Biochemist: The target is a DUF4440 domain-containing protein from the Terrabacteria group.

Target sequence: MNNSVEEVREVLERYIKGTYTADIPMLESVFHIEARMTGYLGDQLLIGTPAPFIEDMGSQASMKEQGIPYQAEVRDVEVNGSVAKATVHETGFRGSAELVDHFHLLCENGEWKIISKTFTTIG

Starting minibinder: MKLPPLGSFSFAQIMRYFSLAVMLAASDDPEDREGLARLERVRSPEEFRRAEREIRARRAARRR

Folding the sequences together gives this model.
């Protein structure tokens, strides 16, 4: 248990950094191959995988390259054995969006990976 | 943010629409205001694909 919280937090920090910099290999590395991504963008329900999100991040200049004041914070990390949950709260996504992401993670073969991202826009 | 009716759009297209719309909404550039207005009038995946391509091309040209 000693380092597991730190390991999970690090996975989420990689998610945040990969998102800000549009680092596609980094984003791919944090998700389990079977990961699901489901949630709401406004009132639109999306049920799928991380691939469309990762592709969108890579489709244009990164938020970092554009100087966008994106901020994100990892919250509520809880680890029980080889499963975990955490929350990431984002502001300034693409300059104006605020989102909350609820993550579940698994440790498999010594590696923590995101198995589920459930998200919503705020506001 | 309230999105227009996008019932015929795929997950990927809704994601791209949202991403583009919030980016344009955050901009003070007149061309981006025009782009957002155009995006709000899109009614089909084909219209979106064209609008997205042209909006992103204009933005890229401005950074050069």
């Amino acid at each position: 248990m000693n380092n597991s919280v730190e390991e999970v937090r690090e996975v989420l920090e990689r998610y945040i950094k990969g998102t800000y910099t549009a680092d596609i290999p980094m984003l791919e590395s944090v998700f389990h191959i079977e990961a699901r991504m489901t949630g709401y963008l406004g009132d639109q329900l999306l049920i799928g995988t991380p691939a469309p999100f990762i592709e969108d991040m890579g489709s244009q200049a990164s938020m970092k390259e554009q100087g966008i004041p994106y901020q994100a914070e990892v919250r509520d990390v809880e680890v029980n054995g080889s499963v975990a949950k955490a929350t990431v709260h984002e502001t300034g996504f693409r300059g104006s969006a605020e989102l909350v992401d609820h993550f579940h993670l698994l440790c498999e073969n010594g590696e923590w990976k995101i198995i589920s991202k459930t998200f919503t826009t705020i506001g | 943010m309230k999105l227009p009716p996008l019932g015929s759009f795929s997950f990927a297209q809704i994601m791209r629409y949202f991403s583009l719309a919030v980016m344009l909404a955050a901009s003070d550039d007149p061309e981006d205001r025009e782009g957002l207005a155009r995006l709000e009038r899109v009614r089909s995946p084909e219209e979106f694909r064209r609008a997205e391509r042209e909006i992103r091309a204009r933005r890229a040209a401005r950074r050069r």

All structures and binding outcomes here are computed predictions, not measurements.

The first trial makes Arg16→Lys, Phe18→Asp, Arg56→Phe and Arg63→Gln in the binder. What happens?

Structural biologist: Phe18, in helix 1, rests against target Leu41, Phe93, Ala97 and Thr121. Arg16 touches target Asp56, while Arg56 salt-bridges it and hydrogen-bonds to target Gln60. Arg63 is peripheral. Predicted binding is far weaker, with no reliable pose. Putting a charge in a hydrophobic patch is one plausible cause.

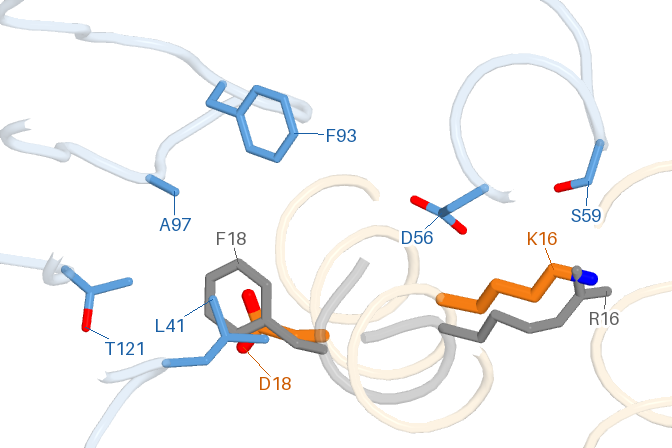
Phe18→Asp and Arg16→Lys near target Leu41, Asp56 and Phe93, with old side chains gray, new ones orange and target residues blue. Only one of the repeated predictions is pictured each time, with dashes for its possible hydrogen bonds; the text counts only contacts that most of the models share.

Biochemist: What about Met1→Val, Phe11→His, Phe18→Asn and Arg59→Tyr?

Structural biologist: Met1 shares a backbone hydrogen bond with target Gly123, and Arg59 grazes target Gln66. Phe11 covers target Leu46, Ile47, Gly48 and Pro52, and Phe18 its own patch. This variant is predicted to bind far worse. It cannot be placed confidently, perhaps because both phenylalanines become polar residues.

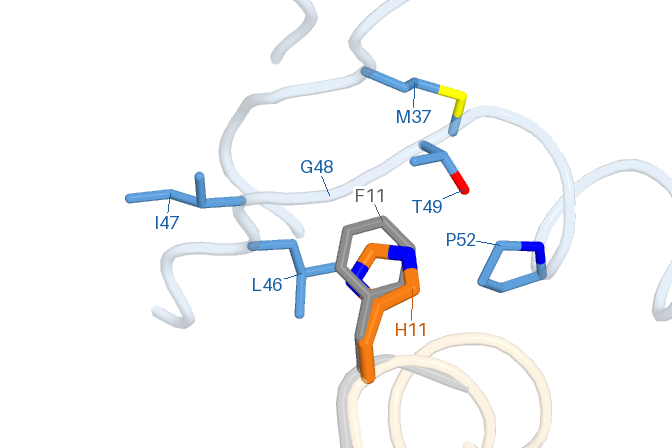
Phe11→His, overlaid on the baseline's pose, near target Leu46, Ile47 and Pro52.

Biochemist: And Ser19→Gln alone?

Structural biologist: Ser19, in helix 1, hydrogen-bonds to target Asp56 and Arg94. The mutation is expected to hurt greatly. No convincing complex emerges, suggesting that glutamine, though polar, is too long here.

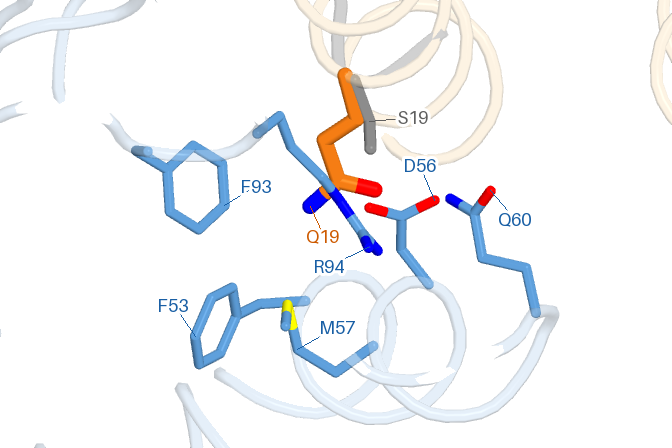
Ser19→Gln, overlaid on the baseline's pose, near target Asp56 and Arg94.

Biochemist: How does Arg56→His fare?

Structural biologist: It replaces the helix 3 arginine that pairs with target Asp56 and Gln60. Predicted affinity is higher, and this becomes the baseline. His56 simply leans on target Gln60. Binder Met15 trades target Leu41 for Met37, while Met1 and Leu3 shed contacts. These changes do not readily explain the gain.

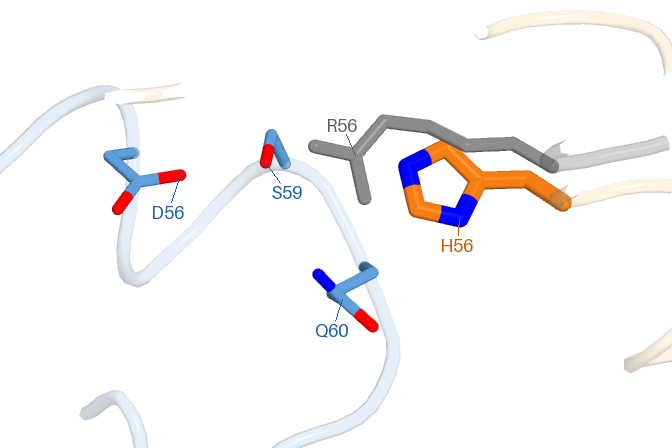
Arg56→His beside target Asp56, Ser59 and Gln60.

Biochemist: With His56 kept, what do Leu3→Pro, Ile14→Ser, Ser19→Asn and Met23→Leu do?

Structural biologist: Leu3 touches target Leu41, Ile14 meets target Gln44 and Leu46, Ser19 bonds to target Asp56, and Met23 reaches target Gln60 and Arg94. The design is much less likely to bind, by the model. Its pose is uncertain. Lost packing at 14 or crowding at 19 could contribute.

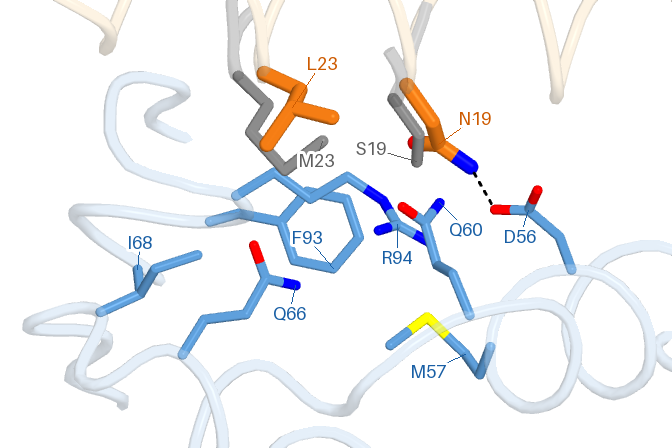
Ser19→Asn and Met23→Leu near target Asp56, Gln60 and Arg94.

Biochemist: What if the only mutation is Ile14→Tyr?

Structural biologist: Ile14 lies in helix 1, against target Gln44 and Leu46. Predicted binding is stronger, so Tyr14 joins the baseline. It contacts target Leu41 and Gln44. In the binder's opening loop, Pro5 now meets target Asp43 and Gln44, and the Leu6 backbone hydrogen-bonds to that glutamine. The larger ring may help seat the loop, although Leu3, Met15 and Phe18 lose some packing.

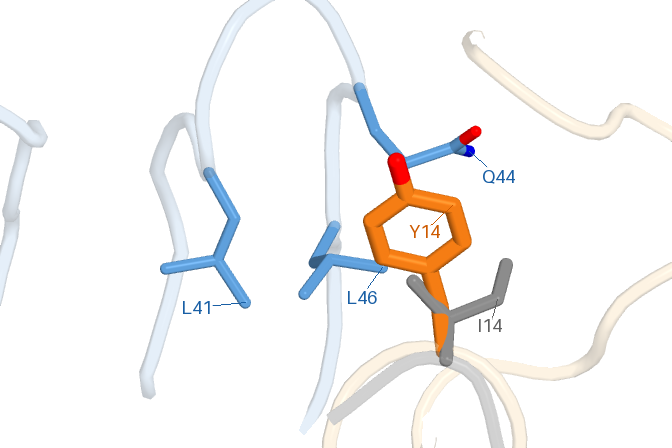
Ile14→Tyr with target Leu41, Gln44 and Leu46.

Biochemist: How about Ala12→Gly, Arg16→Leu, Phe18→Trp and Ser19→Thr together?

Structural biologist: Ala12 touches target Pro52, and Phe18 target Leu41, Ala97 and Thr121. Arg16 skims target Asp56, to which Ser19 bonds. Predicted affinity is much lower, and there is no dependable pose. Glycine may loosen helix 1, or the added bulk at 18 and 19 may not fit.

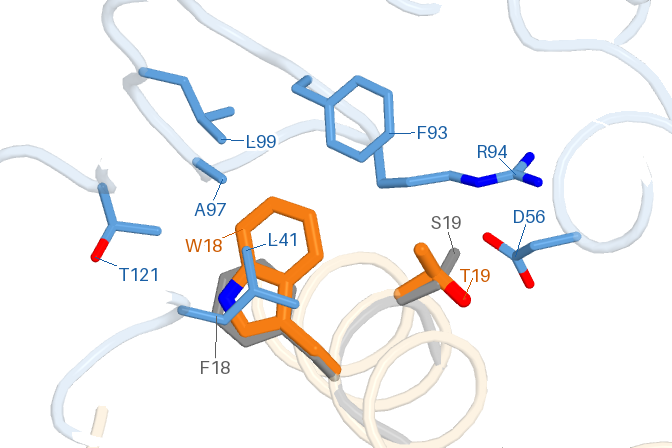
Phe18→Trp and Ser19→Thr, overlaid on the baseline's pose, near target Leu41, Asp56 and Arg94.

Biochemist: And the reversal, His56→Arg?

Structural biologist: His56 now has no consistent target partner. Predicted binding is about the same, so histidine stays. Arginine hydrogen-bonds to target Gln60 without recovering its salt bridge, suggesting the position matters little in this baseline.

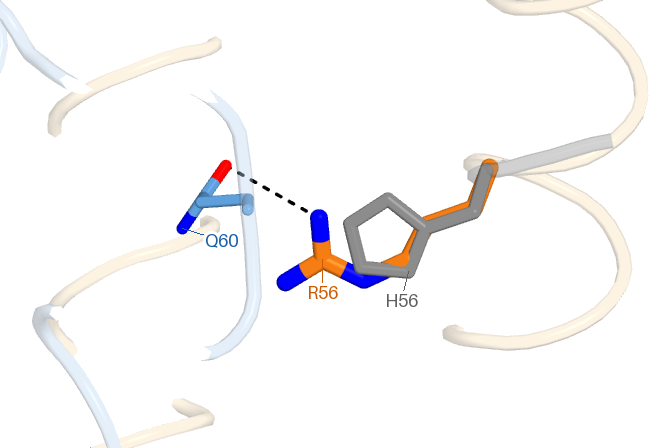
His56→Arg beside target Gln60.

Biochemist: What does Phe18→Tyr do?

Structural biologist: Phe18 sits against target Leu41, Ala97 and Thr121. Predicted affinity hardly moves, and phenylalanine remains. Tyrosine still reaches target Leu41 and Thr121, so the shared ring probably does most of the work.

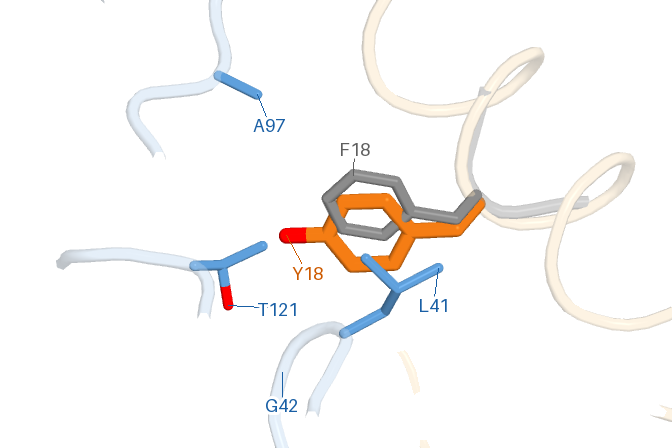
Phe18→Tyr with target Leu41, Ala97 and Thr121.

Biochemist: And Phe11→Gln?

Structural biologist: Phe11, in helix 1, spans target Met37, Leu46, Ile47, Gly48 and Pro52. The variant is predicted to bind worse. Glutamine retains target Leu46 and hydrogen-bonds to the backbone of target Ile47, which apparently cannot replace broad nonpolar packing. Other contacts shift too, with binder Pro5 losing its hold.

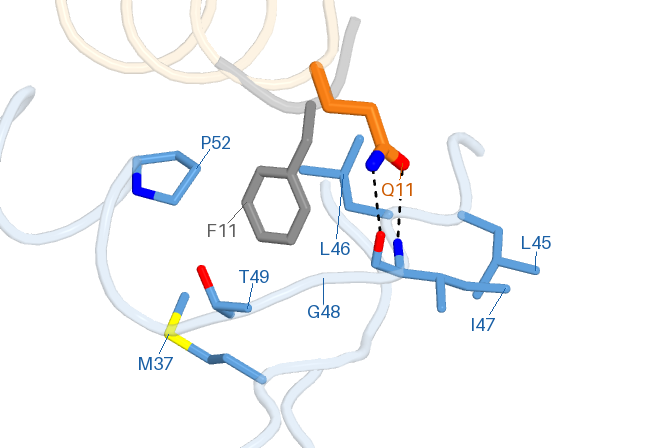
Phe11→Gln near target Met37, Leu46, Ile47 and Pro52.

Biochemist: What comes of Arg16→Ala?

Structural biologist: Arg16, in helix 1, only brushes target Asp56. Expected binding is essentially unchanged, and the baseline keeps arginine. Alanine makes similarly marginal contact, so the long charged side chain seems dispensable.

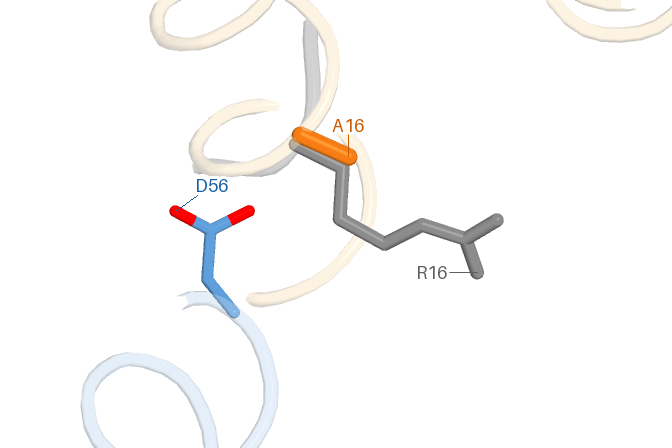
Arg16→Ala beside target Asp56.

Biochemist: How does Leu6→Phe turn out?

Structural biologist: Leu6 supplies the loop's backbone hydrogen bond to target Gln44. Predicted binding is much weaker. Phenylalanine lies against that glutamine instead, Pro5 loses its contacts, and Phe11 loses target Met37. The ring may rearrange the loop, at a cost that new contacts from Leu3 and Phe18 do not offset.

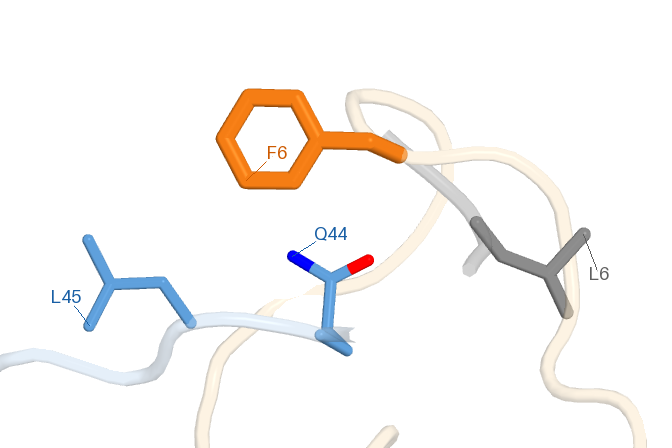
Leu6→Phe with target Gln44 and Leu45.

Biochemist: What about Pro5→Thr, Met15→Phe, Met23→Glu and Ala25→Leu?

Structural biologist: Pro5 touches target Asp43 and Gln44. Along helix 1, Met15 meets target Leu41, Phe53 and Asp56, Met23 meets target Gln60, and Ala25 scarcely reaches target Ser96. The combination is predicted to bind better, and all four enter the baseline. Thr5 keeps proline's partners, Phe15 adds target Phe93, Glu23 hydrogen-bonds to target Gln66, and Leu25 settles against target Ser96. Fuller aromatic packing may contribute, but no mutation can be credited alone.

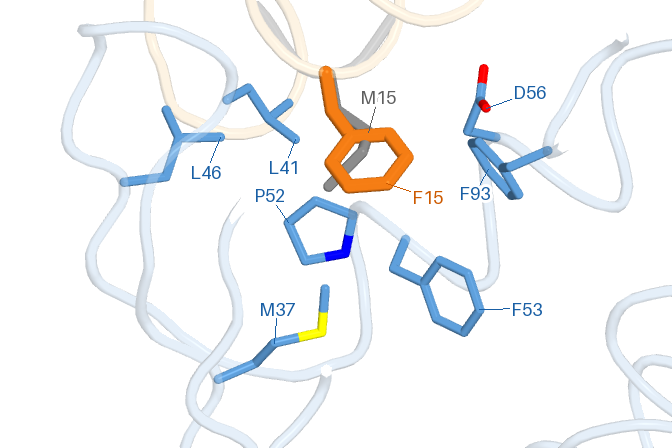
Met15→Phe among target Leu41, Phe53, Asp56 and Phe93.

Biochemist: What does Ser19→Gln do in this baseline?

Structural biologist: Ser19 again bonds to target Asp56 and Arg94. Predicted affinity is far lower. As before, the binder finds no trustworthy placement, consistent with a tight space.

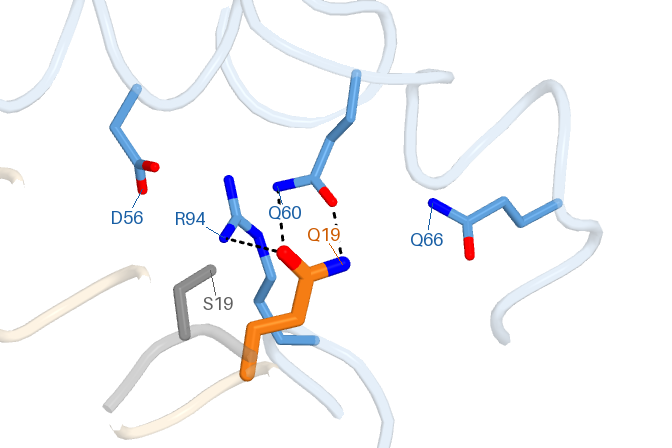
Ser19→Gln near target Asp56, Gln60, Gln66 and Arg94.

Biochemist: And Val22→Tyr?

Structural biologist: Val22, in helix 1, nestles against target Arg94 and Ala97, with a backbone hydrogen bond to target Ser96. The mutation is expected to hurt severely. No clear pose results, possibly because the ring cannot fit.

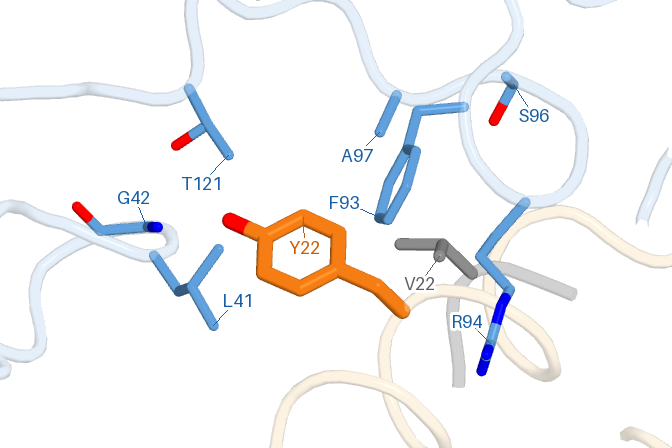
Val22→Tyr near target Arg94, Ser96 and Ala97.

Biochemist: How about Val22→His?

Structural biologist: The same contacts with target Arg94, Ser96 and Ala97 are at stake. By the model, binding is far less likely. The pose is again unresolved, so even this smaller ring may be too bulky or too polar.

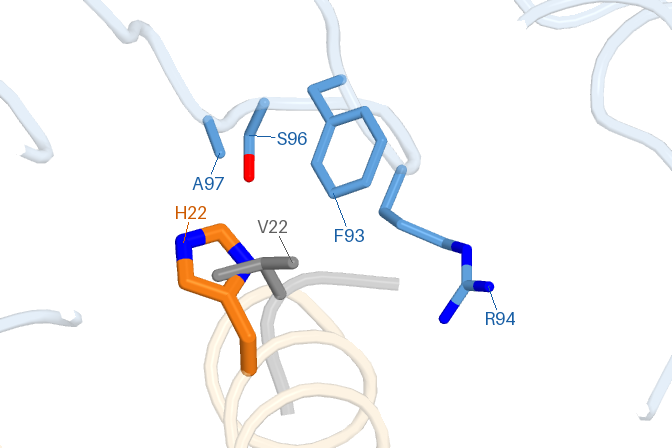
Val22→His near target Phe93, Arg94, Ser96 and Ala97.

Biochemist: What happens with Phe15→Met, Ser19→Ala, Val22→Gln and Ala26→Arg?

Structural biologist: Phe15 contacts target Leu41, Phe53, Asp56 and Phe93, Ser19 and Val22 have the partners just described, and Ala26 touches target Gly95. Predicted binding is far weaker. Met15 loses target Leu41 and Phe93, and Ala19 touches target Arg94 without serine's hydrogen bonds. Gln22 bonds to target Ser96, and Arg26 to target Gln66 and the Arg94 backbone, while Glu23 loses its bond. The new polar contacts apparently cannot cover the losses, though individual effects remain unclear.

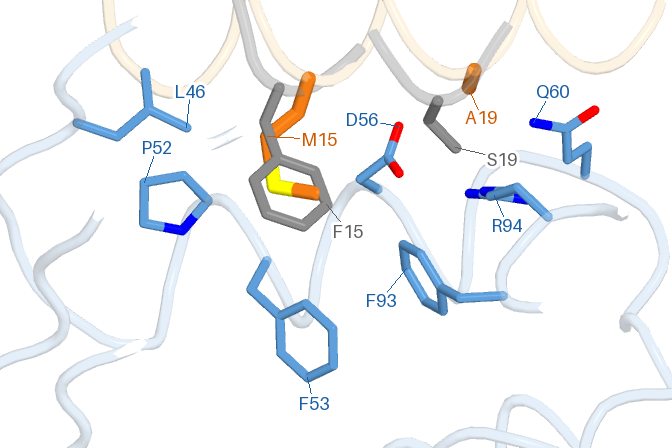
Phe15→Met and Ser19→Ala near target Phe53, Asp56, Phe93 and Arg94.

Biochemist: Which design is best overall?

Structural biologist: The one carrying Pro5→Thr, Ile14→Tyr, Met15→Phe, Met23→Glu, Ala25→Leu and Arg56→His. It is predicted to bind far better than the start, with a confidently modelled interface.

Its sequence: MKLPTLGSFSFAQYFRYFSLAVELLASDDPEDREGLARLERVRSPEEFRRAEREIHARRAARRR

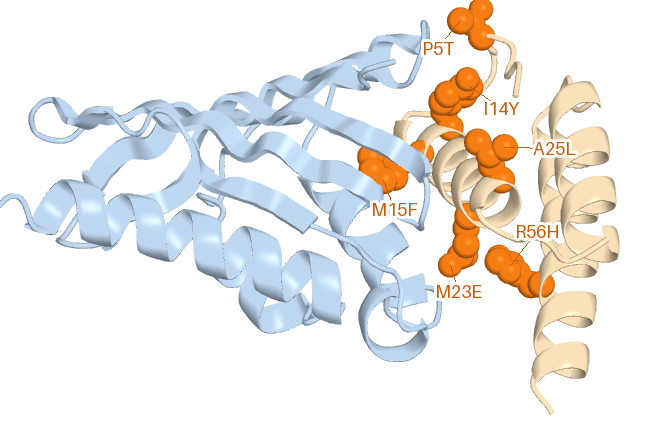
The final complex, with the target pale blue, the binder pale orange and side chains that differ from the start as orange spheres.

Biochemist: So what does this target want from a binder?

Structural biologist: The predictions favor an aromatic face on helix 1: Phe11 over target Leu46 and Pro52, with Tyr14, Phe15 and either phenylalanine or tyrosine at 18 around target Leu41. Phe15 is supported only as part of a group, as are Thr5, Glu23 and Leu25. Further along, they favor compact residues, with Ser19 hydrogen-bonding to target Asp56 and Arg94, and Val22 against target Arg94 and Ala97. In the loop, they prefer leucine at 6, its backbone bonded to target Gln44.

Binder positions 16 and 56 appear more tolerant. The predictions argue against trading the phenylalanines at 11 and 18 for smaller polar residues, enlarging 19, or placing rings at 6 or 22.